# Shaping a minibinder against a bacterial NUDIX hydrolase

The surface covered on this bacterial NUDIX hydrolase is the edge of a beta sheet, lined with aromatic side chains and flanked by a turn and a helix. A 74-residue minibinder pairs its backbone with that edge and rests its own helices nearby. Both the structures and the binding outcomes described here are computed predictions, not measurements.

Target sequence: MTKPSPAKPAVSAGGVVWRRSPDGQVQVVVCGRQSEDSWGLPKGTPDAGESLEQTAQREVEEETGLRVRVGEKLGSIHYWFVAQGARYHKRVHHWLMEPVGGDLADHDAEFEDVVWMPIGEAARRLKFENERRMVRRAAAAVGVTV

Starting binder sequence: RLFELNSDDYRMVLREAGLGDYESLPVEEEPPDEITGGIIVEADSPEEALAELRKMVREDPEGTARIIRRLLAQ

A model of the two together, with the target as the first chain:
């Protein structure tokens, strides 16, 4: 019997950027493709010399076009990803964040859409359950039932 | 195309492999700040995604079963 290939580790960091709209609704930033209803949280891989918190801030700002203030750590998501015969053991660390400037229209061109989505809607519509659970953690952290 | 496998997929593949006993084994506690997410597979169809899970079980039965047991406990 051949020994199994070990899963390749991968670490990323990102955030849940939240705001309260004038009508009182809490919204979060999601990235993706509206045409496919395929939405996710902003995140990315560390550059050399970065802490995970620094990575989270940089990647969120780059991907969303916003400037953000990083708040409390929400935790991490640990999952397995299988593609093209390779197996990955992924871990993504998330922080709660607030916008302090910028504009979603300036988002990274690699994303088709970056939008504010009501937090309850995000807890239902994000593509993967693990990110929906992370959004629910963010809701609890800001005092909202979803 | 990305497919998120579910509890029914996990149970079926364990039982097909004769590893149904793993469903009842004790689960190691998660770190308090970590969410254990599932298995996500890039494939052309749900059937191909399931075949990949079967392959994982064939290649590392004990390791894969431990992962699945943790996912089923959530």
């Amino acid at each position: 019997m051949t020994k199994p290939s070990p899963a390749k580790p991968a670490v990323s960091a990102g955030g849940v950027v939240w705001r309260r709209s004038p009508d009182g609704q809490v919204q979060v930033v999601v990235c993706g493709r509206q045409s496919e209803d395929s939405w996710g949280l902003p995140k990315g891989t560390p550059d050399a010399g970065e802490s995970l918190e620094q990575t989270a801030q940089r990647e969120v700002e780059e991907e969303t076009g916003l400037r953000v203030r990083v708040g409390e750590k929400l935790g991490s998501i640990h999952y397995w990803f299988v593609a093209q015969g390779a197996r990955y053991h992924k871990r993504v660390h998330h922080w709660l964040m607030e916008p302090v400037g910028g504009d979603l229209a300036d988002h990274d061109a690699e994303f088709e859409d970056v939008v504010w989505m009501p937090i309850g809607e995000a807890a239902r519509r994000l593509k993967f359950e693990n990110e929906r659970r992370m959004v629910r953690r963010a809701a609890a952290a800001v005092g909202v039932t979803v | 195309r990305l497919f998120e496998l579910n509890s029914d997929d996990y149970r079926m593949v364990l039982r097909e492999a004769g590893l149904g006993d793993y469903e009842s084994l004790p689960v190691e506690e998660e770190p308090p700040d970590e969410i254990t997410g599932g298995i996500i597979v890039e494939a052309d169809s749900p059937e191909e995604a399931l075949a990949e899970l079967r392959k994982m079980v064939r290649e590392d039965p004990e390791g894969t079963a431990r992962i699945i047991r943790r996912l089923l406990a959530q």

Each round alters the reference, meaning the best design so far, and is judged against it. Substituted positions always belong to the binder.

1. With E to M at position 4, the binder is predicted to hold the target less tightly than the reference, here the starting design. Glutamate lies against target F128 and hydrogen-bonds to the backbone of target E129. Methionine keeps only the ring contact, so the missing hydrogen bond is the likely cost.

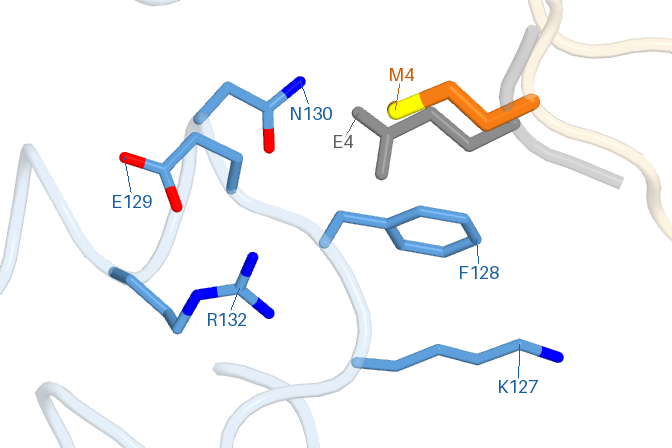
E to M at position 4, with the old side chain gray, the new one orange, and target K127, F128, E129, N130 and R132 blue. The close-ups each come from a single predicted structure, whose polar contacts are dashed; a bond that most other predictions lack is treated as absent in the text.

2. Carrying E to D at position 34 and I to V at position 35, the design is expected to be a weaker binder. D34 preserves the hydrogen bond to target S76 and the salt bridge to target R91, but leaves target H78. V35 still meets target I77 and R133, yet no longer reaches N130, M134 or R137. Both side chains are shorter, and either could be responsible.

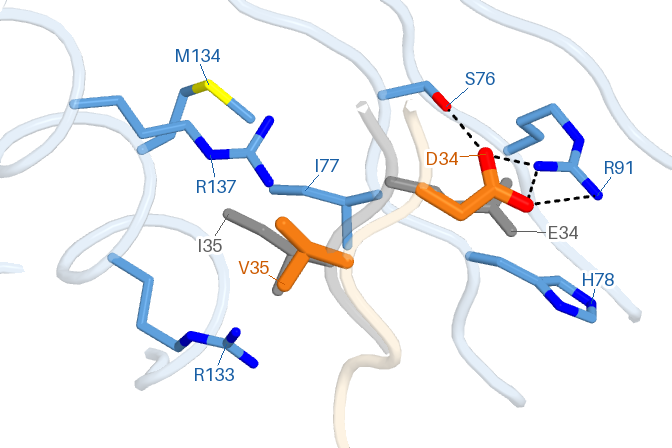
E to D at position 34 and I to V at position 35, among target S76, H78, R91, M134 and R137.

3. For T to L at position 36, the computed effect on binding is favorable, and this design becomes the reference. Both residues rest against target W80, so no new partner explains the gain. Leucine is larger and lacks threonine's hydroxyl, and plausibly covers the broad indole ring better.

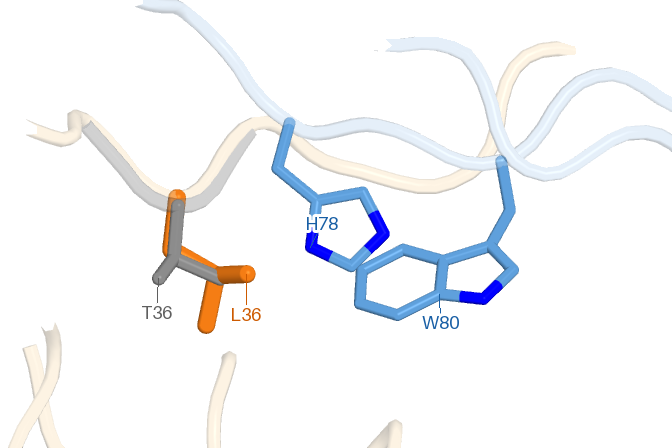
T to L at position 36, beside target H78 and W80.

4. Together, I to S at position 35 and E to D at position 59 greatly weaken predicted affinity. Serine hydrogen-bonds to target R137 but gives up isoleucine's packing between target I77 and the adjacent helix. Nearby, binder D33, E34 and L36 also lose contacts. D59 retains the salt bridge to target R87, which points toward position 35, although neither substitution is tested alone.

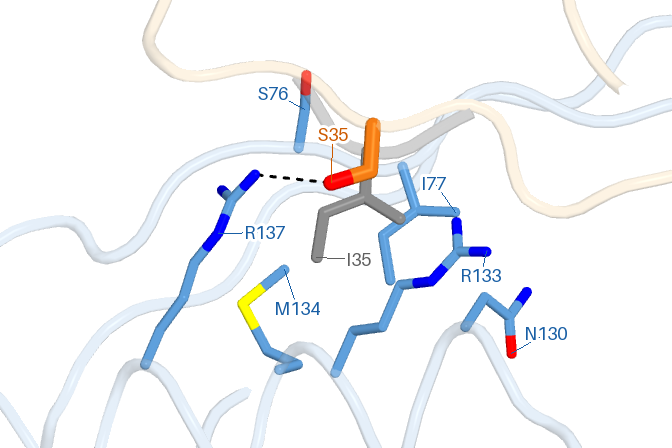
I to S at position 35, with target I77, N130, R133, M134 and R137.

5. The variant with L to Y at position 2 and G to L at position 37 is modelled as binding far less tightly. Y2 touches target F81 and F128, as leucine did. L37 introduces a side chain against target I77, Y79 and N130, while binder I35 loses target N130 and M134. The added bulk may displace its neighbor, a reminder that new contacts can come at the expense of existing ones.

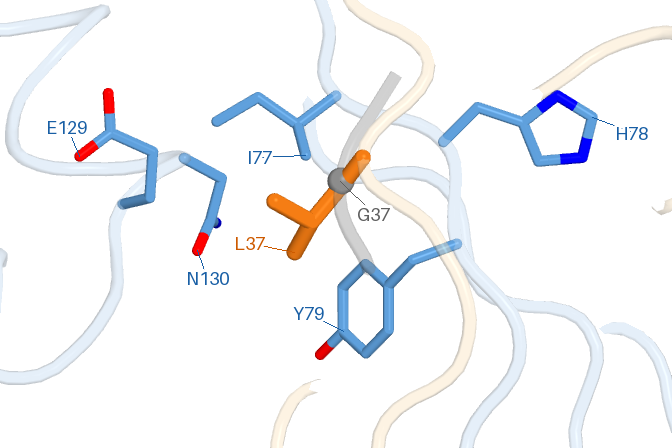
G to L at position 37, near target I77, H78, Y79 and N130.

6. Carrying I to F at position 35, the design is predicted to be a weaker binder. Backbone pairing with target S76 and H78 survives, and the ring meets target R133, M134 and R137, but misses I77 and N130. Taken with the valine and serine variants, this suggests a site that suits isoleucine's particular size and branched shape.

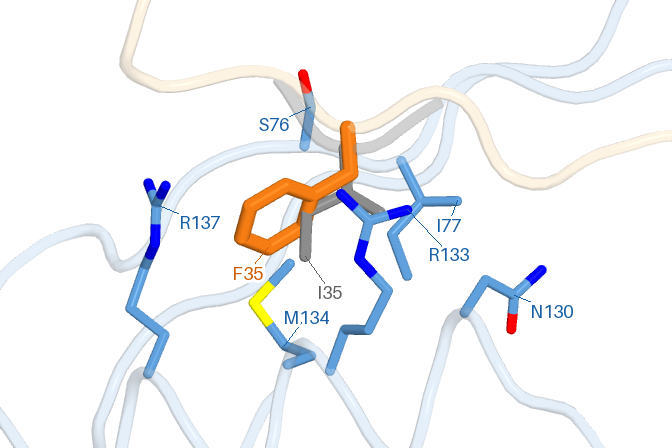
I to F at position 35, with target I77, N130, R133, M134 and R137.

7. The prediction for K to Y at position 55 is unfavorable. Lysine only grazes target R87, and tyrosine finds no lasting partner on the target. Meanwhile binder E59 loses its salt bridge to that arginine, so the penalty may be indirect.

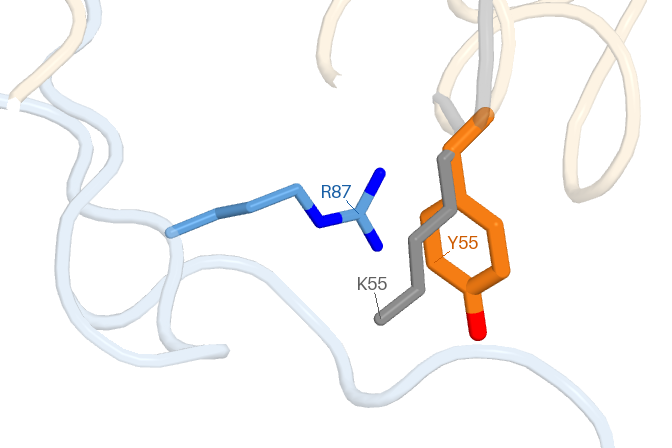
K to Y at position 55, near target R87.

8. Combining E to Y at position 4 with E to L at position 42 lowers modelled affinity. Y4 stays against target F128, and L42 keeps the backbone pairing with target V82 and the contact with A83. Binder L2, however, slips off target F128. Tyrosine may compete for that ring, though removing the negative charges could also matter.

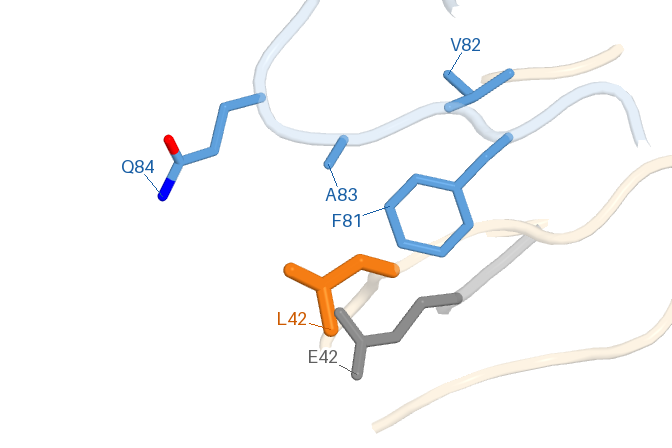
E to L at position 42, alongside target F81, V82, A83 and Q84.

9. With L to R at position 36 and E to R at position 52, the binder is expected to bind less tightly. The old side chains lie against target W80 and V82, respectively. R36 merely brushes target H78 and R133, and R52 skims target A83 and Q84. The salt bridge from binder E59 to target R87 also disappears. Long, positive side chains seem poorly matched to these nonpolar partners.

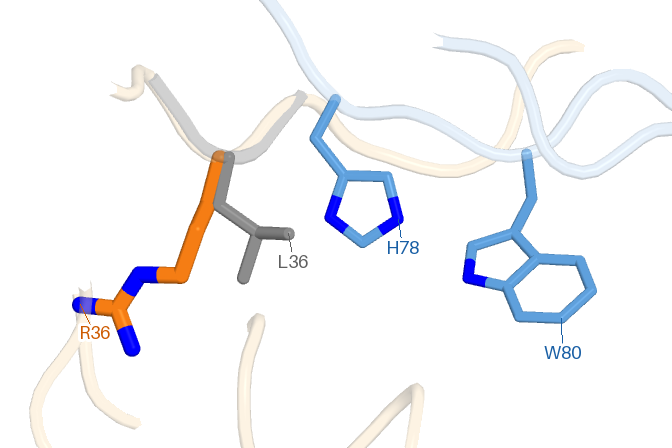
L to R at position 36, beside target H78 and W80.

10. Carrying P to A at position 32 and E to D at position 42, the design is predicted to bind much like the reference, which stays in place. Alanine, like proline, scarcely reaches target R137. D42 keeps its backbone pairing and adds contact with target F81, while binder E34 loses its hydrogen bond to target S76. These shifts may be minor, or may cancel.

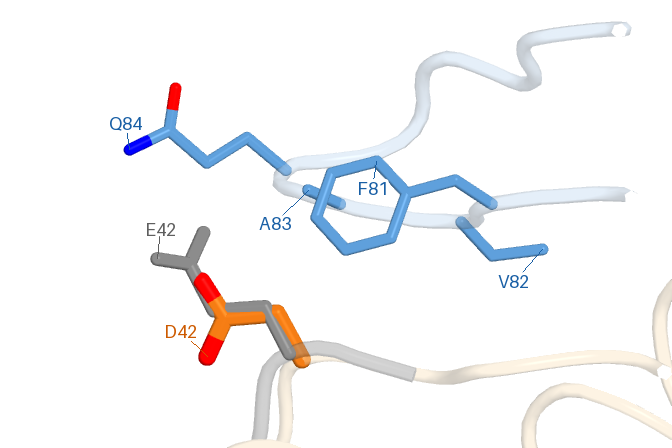
E to D at position 42, alongside target F81, V82, A83 and Q84.

11. For N to D at position 6, the computed effect is neutral, and the substitution is not kept. Neither residue makes sustained contact with the target from this loop, so the added charge presumably has little to act on.

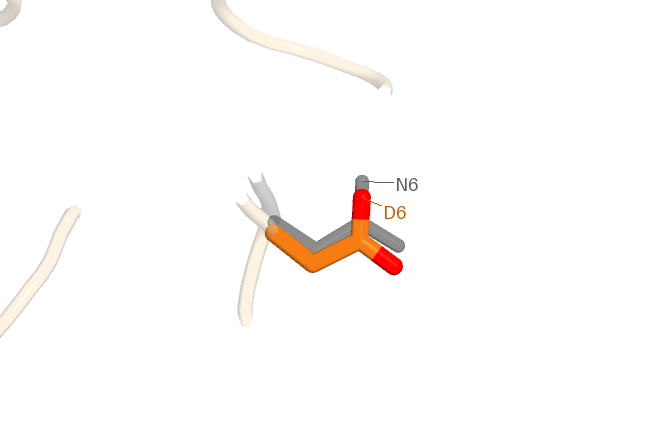
N to D at position 6, with no target residue close enough to draw.

12. Substituting I to W at position 40 reduces predicted affinity. Both residues sit among target Y79, F81 and F128 and pair with the backbone of target W80 and V82. Elsewhere, binder I35 loses target N130. The contacts explain little, though tryptophan may be too bulky to settle comfortably into this aromatic cluster.

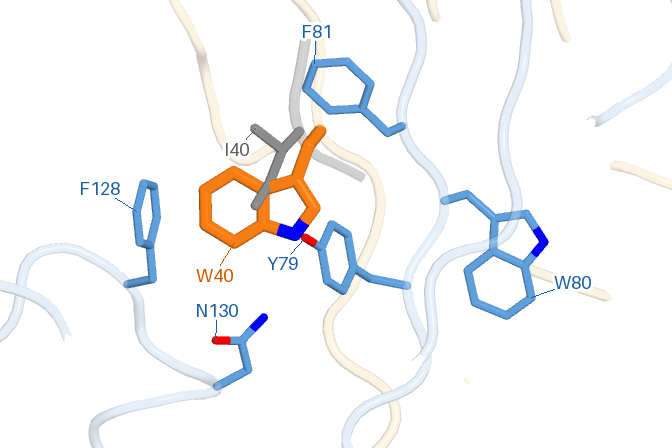
I to W at position 40, among target Y79, W80, F81, F128 and N130.

13. The variant with only E to D at position 42 is modelled as binding about as tightly as the reference, and is set aside. Aspartate again adds target F81 while retaining V82 and A83, and the backbone of binder L2 gains a hydrogen bond to target K127. Either acidic residue appears acceptable, perhaps because strand pairing does not depend on side-chain length.

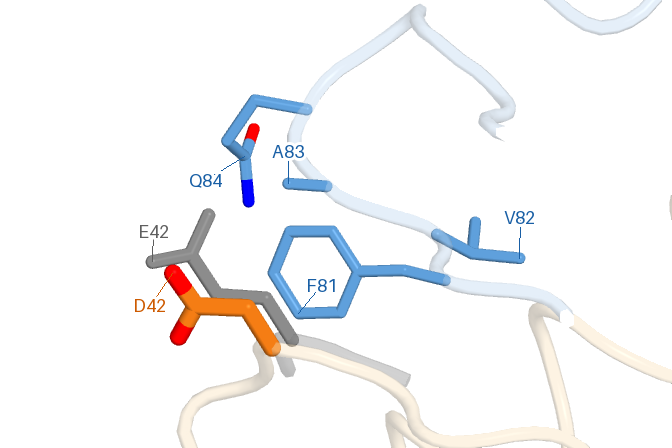
E to D at position 42, with target F81, V82, A83 and Q84.

14. Carrying L to D at position 25 and I to L at position 68, the design is predicted to be a stronger binder and becomes the reference. Neither position holds a contact with the target, before or after. Yet binder L71 now meets target W80, and binder E34 nestles against target S76 and R91. A small adjustment of the binder's fold could account for this, but the contacts do not reveal which substitution matters.

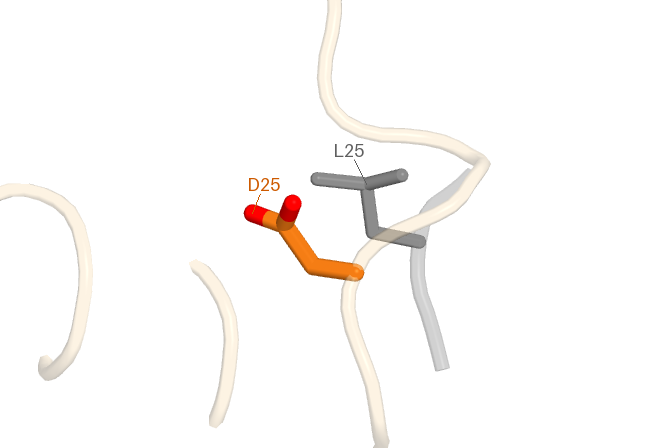
L to D at position 25, with no target residue close enough to draw.

15. The prediction for K to Y at position 55 with M to Q at position 56 is favorable, and both enter the reference. Methionine simply leaned on target R87, whereas glutamine hydrogen-bonds to it and to the backbone of target G85, and touches V82. Y55 now lies against target G85, whose backbone also bonds to binder E52. Binder D60 replaces E59 in the salt bridge to target R87. Since Y55 alone was unfavorable in an earlier reference, its effect may depend on its neighbors, with glutamine plausibly suiting the exposed polar groups of this turn.

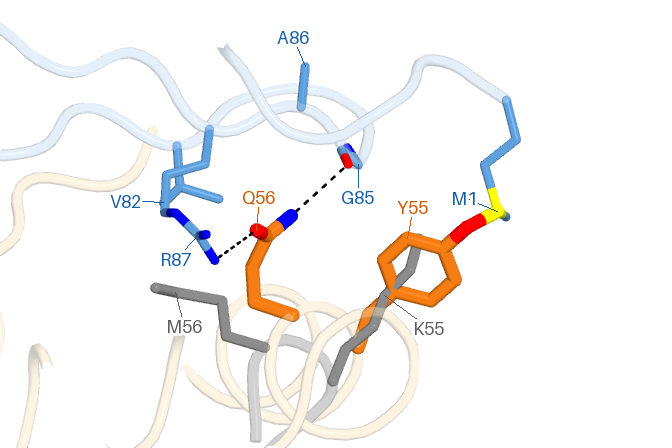
K to Y at position 55 and M to Q at position 56, near target V82, G85, A86 and R87.

16. Together, G to A at position 37 and T to A at position 64 sharply weaken computed affinity. A37 keeps its backbone bond to target H78 and places a methyl group against target N130. A64 loses threonine's hydrogen bond to target R87. Crowding at position 37 would echo round 5, but the lost bond could contribute as well.

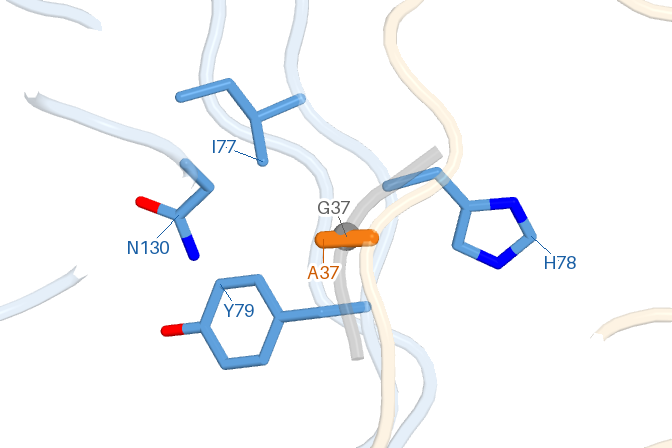
G to A at position 37, near target I77, H78, Y79 and N130.

17. With E to H at position 4 and I to W at position 40, the binder is predicted to bind less tightly. Histidine stays on target F128 but lacks the hydrogen bond to the E129 backbone, while tryptophan keeps isoleucine's partners. Binder L2 loses target F128, and new contacts with target N130 and R133 evidently do not compensate. The result agrees with rounds 1 and 12.

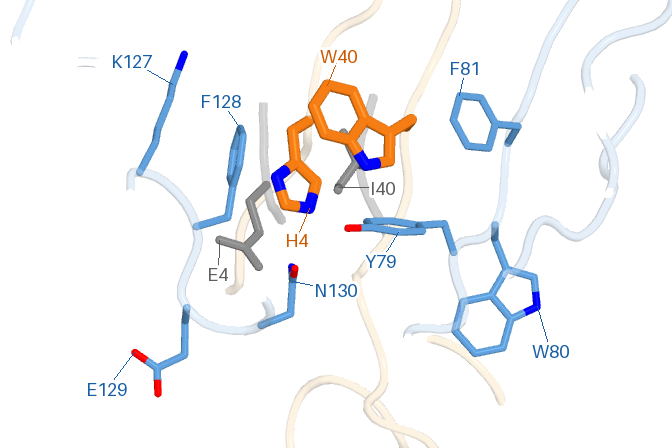
E to H at position 4 and I to W at position 40, with target Y79, F81, F128 and E129.

18. Carrying E to S at position 42 and I to P at position 67, the design is expected to be a weaker binder. Serine preserves glutamate's contacts. Proline keeps target W80 but loses R87, while binder T64 loses its bond to that arginine and binder L36 leaves target W80. Proline lacks the backbone hydrogen that a helix needs, so local distortion is a reasonable, though unisolated, explanation.

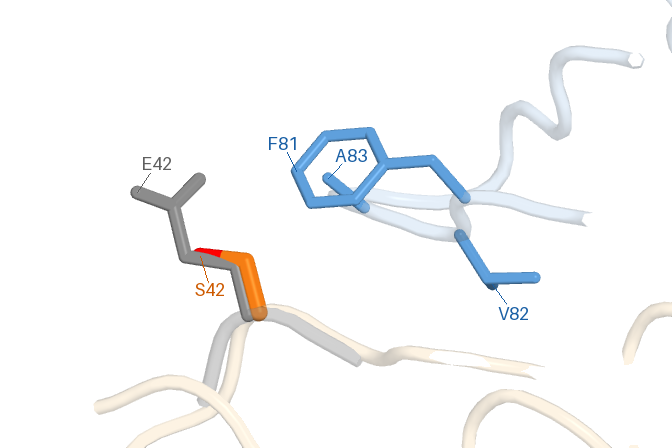
E to S at position 42, alongside target F81, V82 and A83.

The best design overall is the reference from round 15. It carries L to D at position 25, T to L at position 36, K to Y at position 55, M to Q at position 56 and I to L at position 68. Its predicted binding is far better than that of the starting design, and its interface is modelled with confidence.

Final binder sequence: RLFELNSDDYRMVLREAGLGDYESDPVEEEPPDEILGGIIVEADSPEEALAELRYQVREDPEGTARILRRLLAQ

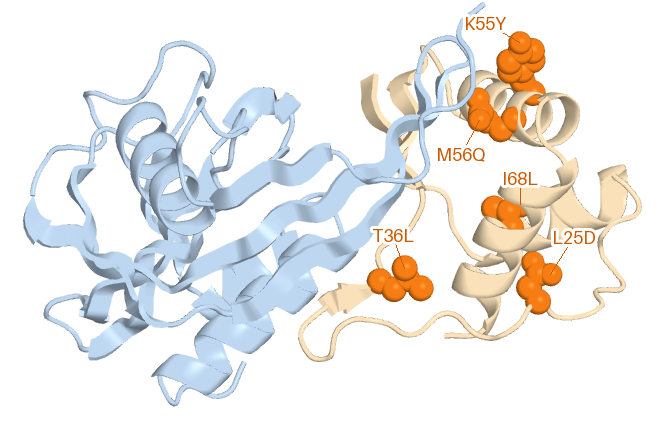
The whole final complex, with the target pale blue, the binder pale orange, and side chains that differ from the start as orange spheres.

Against this target, the predictions favor a binder whose backbone pairs with the strand from target S76 to V82, through binder positions 33, 35, 37, 38, 40 and 42. Along that strand they favor well-fitted aliphatic side chains: isoleucine at 35 between target I77 and the helix, leucine at 36 on target W80, and isoleucine at 40 among target Y79, F81 and F128. Glycine is the safest choice at 37, although its replacements appear only alongside other substitutions.

Around this core, the models favor polar groups with definite partners. Binder E4 reaches the backbone of target E129, binder E34 pairs with target R91, and binder Q56, accompanied by Y55, D60 and T64, engages target G85 and R87. Positions 6 and 42 tolerate aspartate, and positions away from the interface, such as 25 and 68 together, can still help. The predictions argue against shrinking or enlarging I35, placing tryptophan at 40, replacing E4, introducing Y55 alone, or using the combinations that put arginine at 36 and 52 or proline in the binder's last helix.